Scientist: The target is an N-acetyltransferase domain-containing protein, and the site presents exposed strand edges, with greasy side chains set among charged ones. How does a minibinder satisfy those backbone groups while suiting such mixed neighbours?

The target sequence: MKVGIKVTNNNEHNVEIREAVGSDAKTIIDFYQMVGGETDFLSFGKGEFKRDVIEYKKEIEQTRSQSNSIMILALIQHEIVGIATIHSSQRERSKHSGTLGIVIAKAFAGKGIGKTLMNELLGWASTNGITRKINLATREDNAHAIKLYKQLGFEQEGVIRKETFMNGRYYDTIMMGLFL

The starting binder: MLRVEVYDEDDPETILESFDLEDGGYKTIPDPLDPDSDYFFAFYAQVDEDGFWIVTVRRVPAERRASYSADNFR

Predicted starting complex, target first:
């Protein structure tokens, strides 16, 4: 999609929520590089998310071409403040099962943006004609996210033990799933 | 109220569509770069509990246009 959107108002904050396009590649890479340093709940730290911009543009465009995959952005004044994704296999036996990822910039946490992005993903998945199950993974001590996921209907399906080492401690990863 | 402007990313100084949305406002447009596209764009504006204006834009398959409405965003 080569269509750009600009949203303005005179004196009010606004949040734009839209699907990512290939031209967002650099800005998305920069966002992931920044957020990796803001929290210890991601699988990567600051600057550890590395992609070639040209190749990442192709990945975004490939995601847009898949009826069972999506990347959506939350933007304030053209700056990315959150990203939410569902990535799914194109194989017939597994295309019904997608994997959800979501990241919100720390400065914008607690402003309802994360909940809005989750609702957008779940609504999209429920109506895309293919997706029947959504999976996610979260660290065991991410209590606020786990509470939200359970409220949305996700149930624990498993644990990957000691998957993350941080601050001198090992953490388990909780695997959760939601049937649509 | 929000002003939405739609433009070609290759020519951002030319506005292809412009419209305003109020809280709960809904609008669809065909793809302004390809009106025979298999998709249309749907826009929904809302104000959340914290006073943020949120505009959600979806690319929707054209066959869904007759049944698509603001309710799809709620």

Colleague: The binder's first strand pairs with the target's K2 to T8 stretch, and its fifth with target V15 to I17. All structures and binding effects here come from a prediction model, not from laboratory measurement. Each variant is compared with the reference, the best design so far.

Scientist: What does D8->S + W53->F do in the binder? D8 grazes target K2, while W53 rests against target N14 and hydrogen-bonds through its backbone to V15.

Colleague: The pair is predicted to be very harmful, leaving no reliable placement for the binder. Losing the large indole or the acid might matter, but their effects cannot be separated.

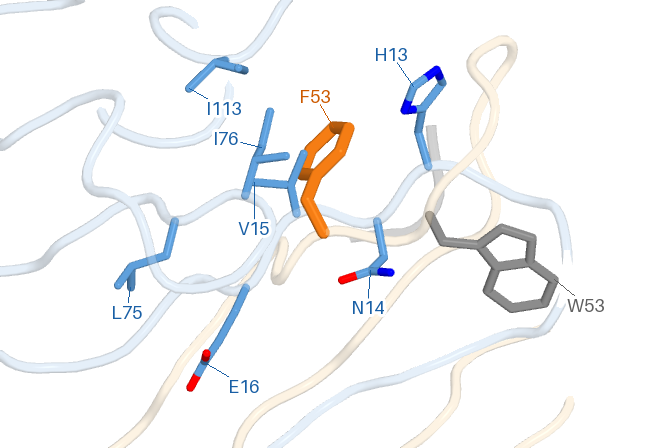
W53->F overlaid on the earlier pose near target N14 and V15, with the old side chain gray, the new one orange and target residues blue. Dashes in these pictures mark polar contacts in a single prediction; a bond that most other predictions lack is treated as absent in the text.

Scientist: And E9->D? Binder E9 shares a backbone hydrogen bond with target K2 and lies against K2 and G4.

Colleague: The modelled interaction gets much weaker, and the pose becomes uncertain. Aspartate keeps the charge but is a methylene shorter, so reach or backbone preference may matter in this loop.

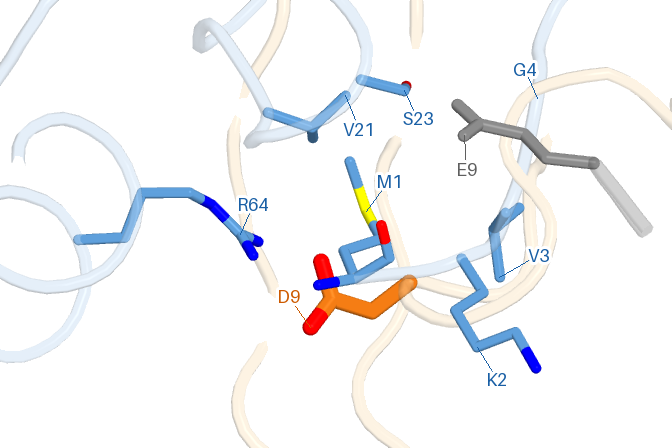
E9->D overlaid on the earlier pose near target K2, V3 and G4.

Scientist: Consider D48->G + D50->Y. Both binder aspartates brush target K111, and D50 also skims G110 and G112.

Colleague: Predicted binding suffers badly, with no dependable arrangement of the chains. Removing acids near a lysine could cost attraction, or the glycine could loosen the binder's strand.

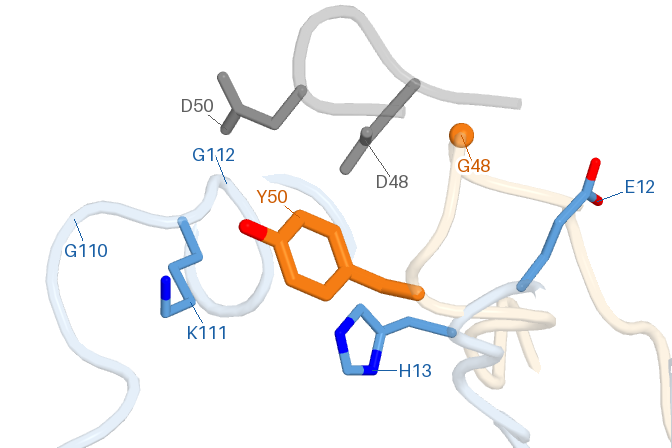
D48->G + D50->Y overlaid on the earlier pose near target G110, K111 and G112.

Scientist: Binder R58 forms a salt bridge with target E120. What happens with R58->F?

Colleague: That is predicted to be very harmful, and the model cannot settle on a complex. Phenylalanine offers the carboxylate no opposite charge, which is the likely cost.

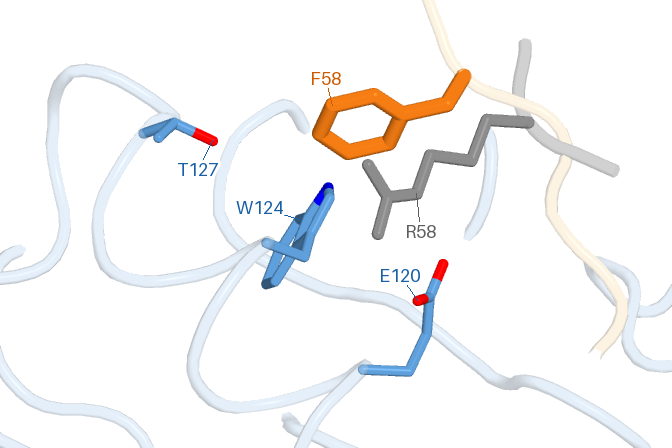
R58->F overlaid on the earlier pose near target E120, W124 and T127.

Scientist: What about R3->E + F52->I? Binder R3 pairs backbones with target T8, and F52 sits against target H13, V15 and K111.

Colleague: The modelled interaction becomes far weaker, with no trustworthy pose. Isoleucine may cover that patch less well than a flat ring, though the charge reversal could also be responsible.

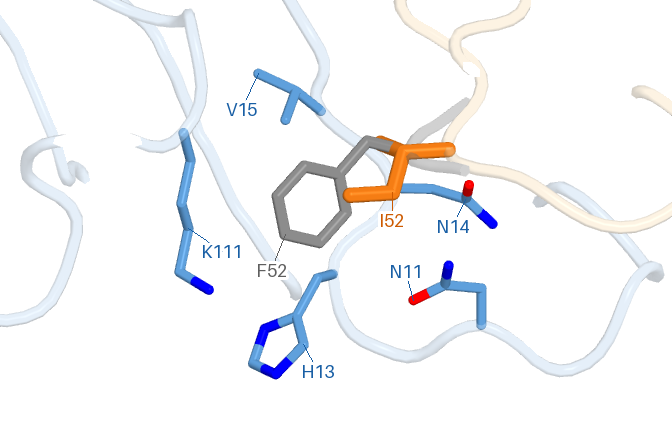
F52->I near target H13, V15 and K111.

Scientist: Suppose the binder takes only R3->Q, at that same backbone link to target T8.

Colleague: It is predicted to be harmless, though no gain, so the starting design remains the reference. Glutamine keeps the backbone bond, suggesting that a positive charge is dispensable here.

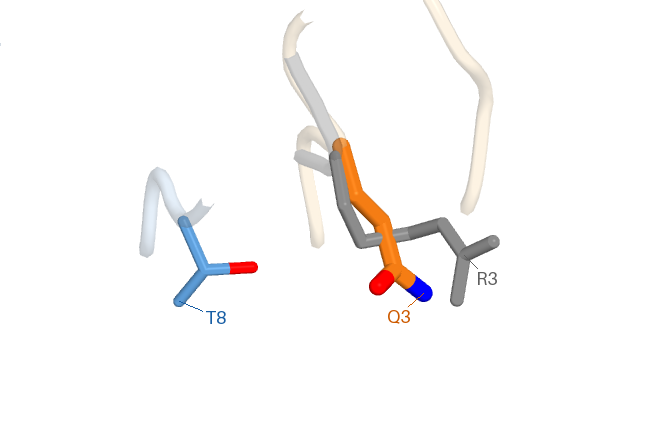
R3->Q beside target T8.

Scientist: How does E5->Q + V55->L fare? Binder E5 pairs backbones with target K6. V55 does so with target V15 and I17, and touches V7.

Colleague: The modelled interaction gets much stronger, and this becomes the reference. Both positions keep their backbone bonds, although L55 lacks the V7 contact. Elsewhere, binder V57 meets target I5, and binder R64 hydrogen-bonds to the backbone of target T127. The strands may seat better, but neither substitution can take sole credit.

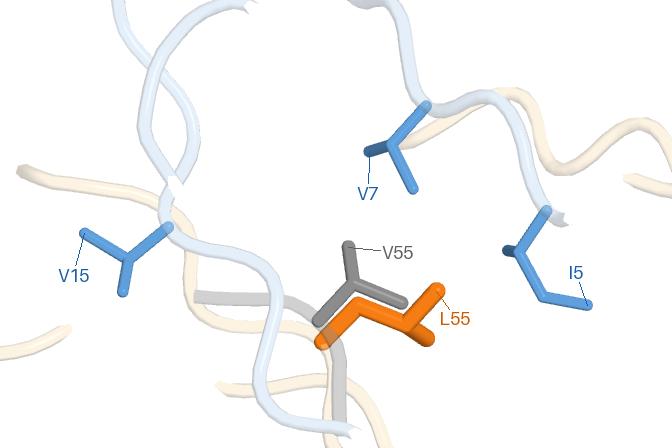
V55->L near target I5, V7 and V15.

Scientist: Binder L33, in a loop, leans on target V3. What does L33->K bring?

Colleague: It is predicted to be helpful and is carried forward. The lysine touches target K2 as well as V3, perhaps because its long hydrocarbon stem supplies contact while its charge stays in water. Binder V6 gains target V3 and binder F41 gains M1. Binder I54 slips from target I17 and T116, and the T127 bond goes.

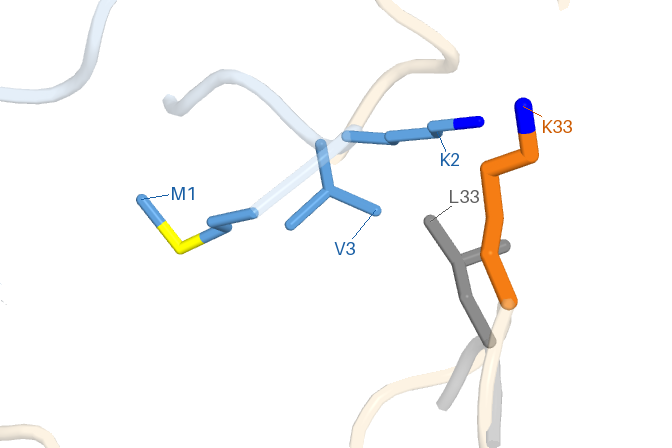
L33->K near target M1, K2 and V3.

Scientist: Take T28->S + V57->I. Binder T28 has no lasting contact with the target, and V57 pairs backbones with target I17.

Colleague: Together they make the modelled interaction stronger, and both enter the reference. I57 keeps that pairing and lies against target I5, E16 and R18, while S28 stays out of contact. A larger, strand-friendly side chain plausibly fills the space better, though an indirect effect of the serine remains possible.

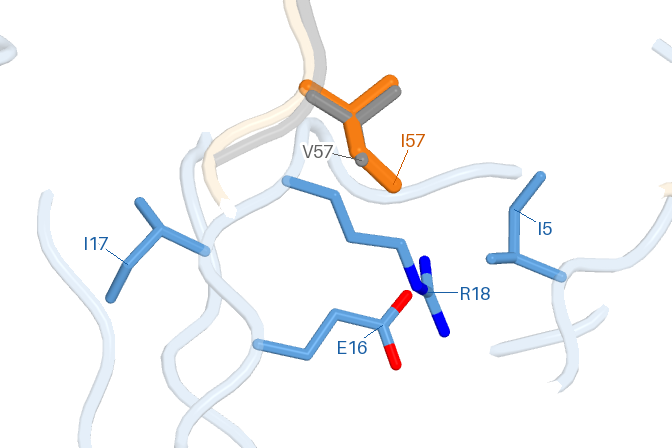
V57->I near target I5, E16, I17 and R18.

Scientist: And Y39->L + L55->Y? Binder Y39 only skims target M1, and L55 holds the backbone bonds to target V15 and I17.

Colleague: The prediction is a much weaker interaction, so both are dropped. Y55 keeps those bonds, touches target V7, N14, V15 and E16, and hydrogen-bonds to E16, while L39 makes no consistent contact. However, binder R59 loses its salt bridge to target E19 and its contacts with target R64. The bulky ring may shift the strand, gaining locally at a cost farther along, but Y39->L could contribute.

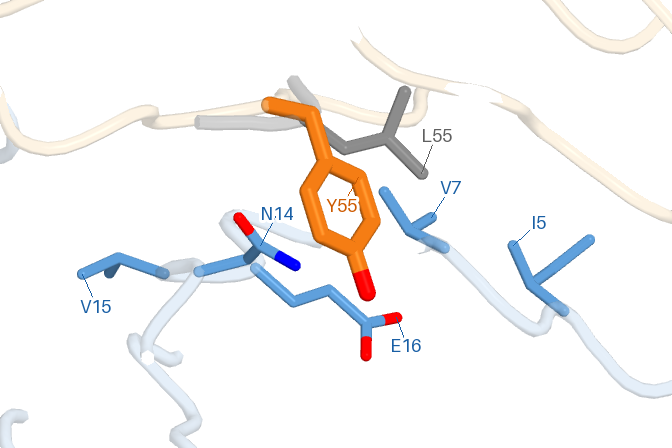
L55->Y near target V7, N14, V15 and E16.

Scientist: What comes of F41->M + R64->V? Binder F41 rests on target M1, and binder R64 just reaches target T127.

Colleague: This variant is predicted to be harmful and is set aside. Binder M41 touches target M1 and V3, binder R59 also meets M1, and V64 has no stable partner. Those contacts do not explain the decline, though a flexible methionine may support the binder's sheet less well than a ring.

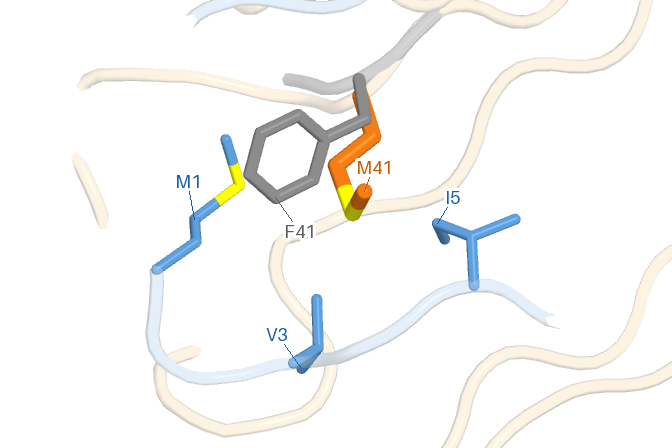
F41->M near target M1, V3 and I5.

Scientist: Binder L2 lies against target V7 and N9. How about L2->K?

Colleague: The modelled interaction gets stronger, and the lysine joins the reference. It keeps target V7, reaches N14 and hydrogen-bonds to the backbone of N9. Nearby, binder R3 adds bonding and contact with target T8, and binder Q5 settles against K6. A greasy stem with a hydrogen-bond donor at its tip seems to suit this partly polar corner.

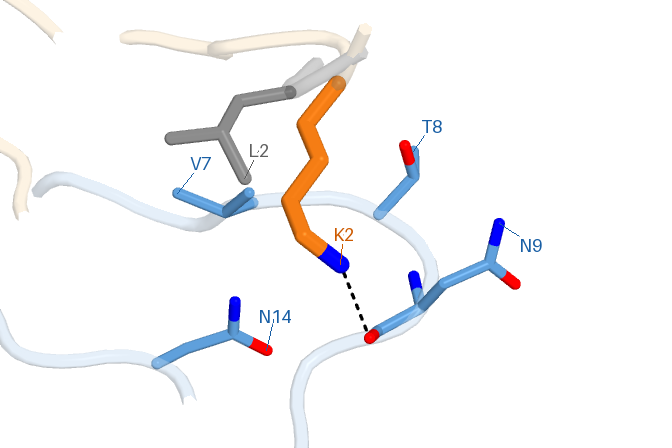
L2->K near target V7, T8, N9 and N14.

Scientist: Then I54->V + R64->T? Binder I54 now only brushes target V15, I17 and T116, and binder R64 grazes T127.

Colleague: The pair is predicted to be harmless but brings no advantage, so the reference stands. V54 makes the same light contacts, and T64 has none that persist. Both positions appear peripheral enough to accept these smaller residues.

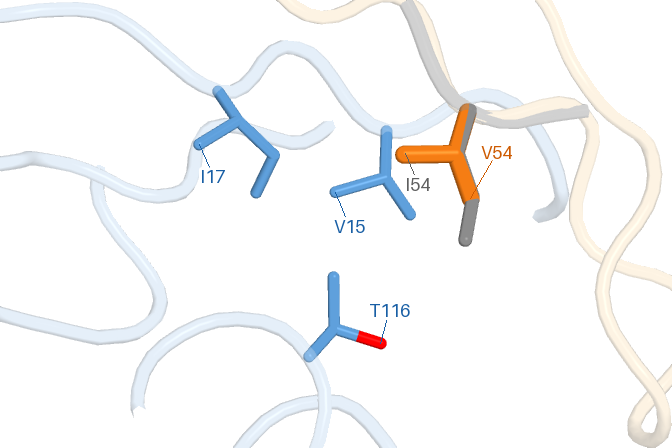
I54->V near target V15, I17 and T116.

Scientist: What about R3->E + L55->G? Binder R3 bonds to and rests against target T8, while L55 pairs with the target's V15 and I17 backbone.

Colleague: They are predicted to be very harmful and are not kept. Strand pairing survives at both positions, but the additional bond to T8 goes. Binder K2 loses target N14, while binder I54 gains I17. Glycine removes bulk and favors strands poorly, a plausible cause, yet both variants containing R3->E fare badly in the predictions, so the acid is also suspect.

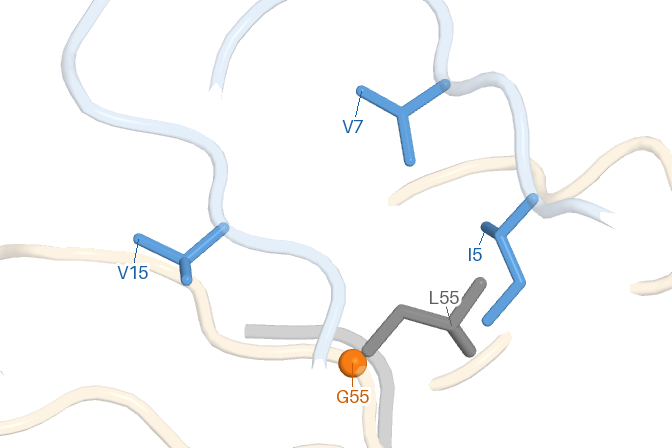
L55->G near target I5, V7 and V15.

Scientist: And K2->E + Y7->R? Binder K2 touches target V7 and N14 and bonds to the N9 backbone. Binder Y7 pairs with target G4 and covers G4, I5 and K6.

Colleague: The modelled interaction gets weaker, leaving the reference unchanged. Binder E2 touches target N9 and hydrogen-bonds to N14. R7 pairs with target K6 instead of G4 and bonds to T8, while binder R3, Q5 and E9 lose contacts. That suggests the strand slides out of register, perhaps for want of a ring over the target's glycine, although either substitution could be responsible.

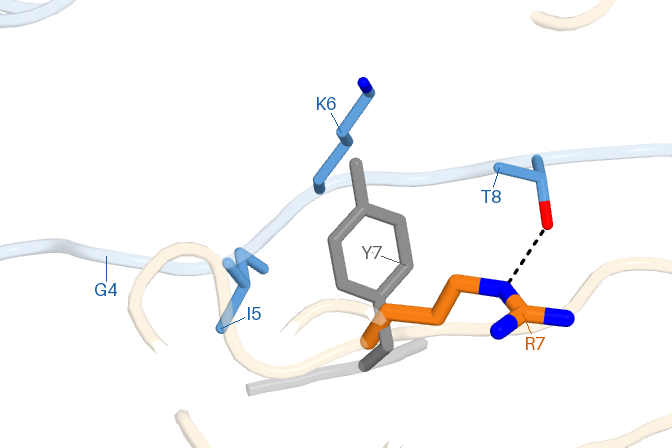
Y7->R near target G4, I5, K6 and T8.

Scientist: Which design comes out best overall?

Colleague: The one carrying L2->K + E5->Q + T28->S + L33->K + V55->L + V57->I. It is predicted to bind far better than the start, with a confidently modelled interface.

Its sequence: MKRVQVYDEDDPETILESFDLEDGGYKSIPDPKDPDSDYFFAFYAQVDEDGFWILTIRRVPAERRASYSADNFR

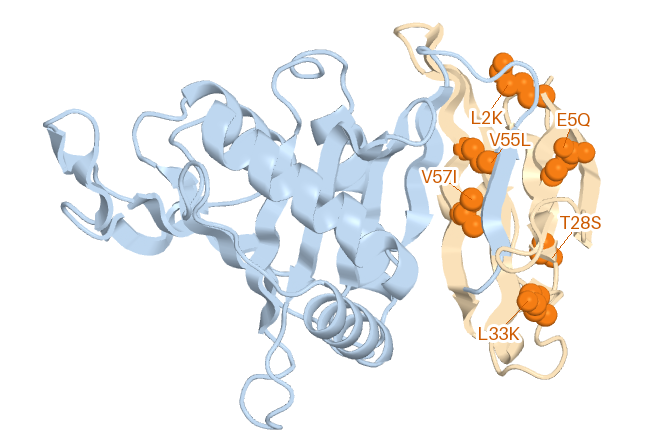
The final complex, with the target pale blue, the binder pale orange and side chains that differ from the start shown as orange spheres.

Scientist: So what does this target want from a binder?

Colleague: The predictions favor keeping both strand pairings in register. Binder positions 3, 5, 7 and 9 pair with target T8, K6, G4 and K2, while 53, 55 and 57 follow target H13, V15 and I17.

Around that backbone, they favor lysines at binder positions 2 and 33, glutamate at 9, and arginine at 58 facing target E120. The best design also has binder R59 bridging to target E19, and binder V6 and F43 against target I5. On evidence from paired substitutions, the predictions lean toward glutamine at 5, medium aliphatic side chains at 55 and 57, and aromatics at 7, 41, 52 and 53. Positions 3, 54 and 64 allow some latitude.

They argue against shortening binder E9 or replacing the charge at 58 with a greasy ring. Less certainly, they disfavor acids at 2 or 3, removing the aspartates near target K111, and glycine or tyrosine at 55.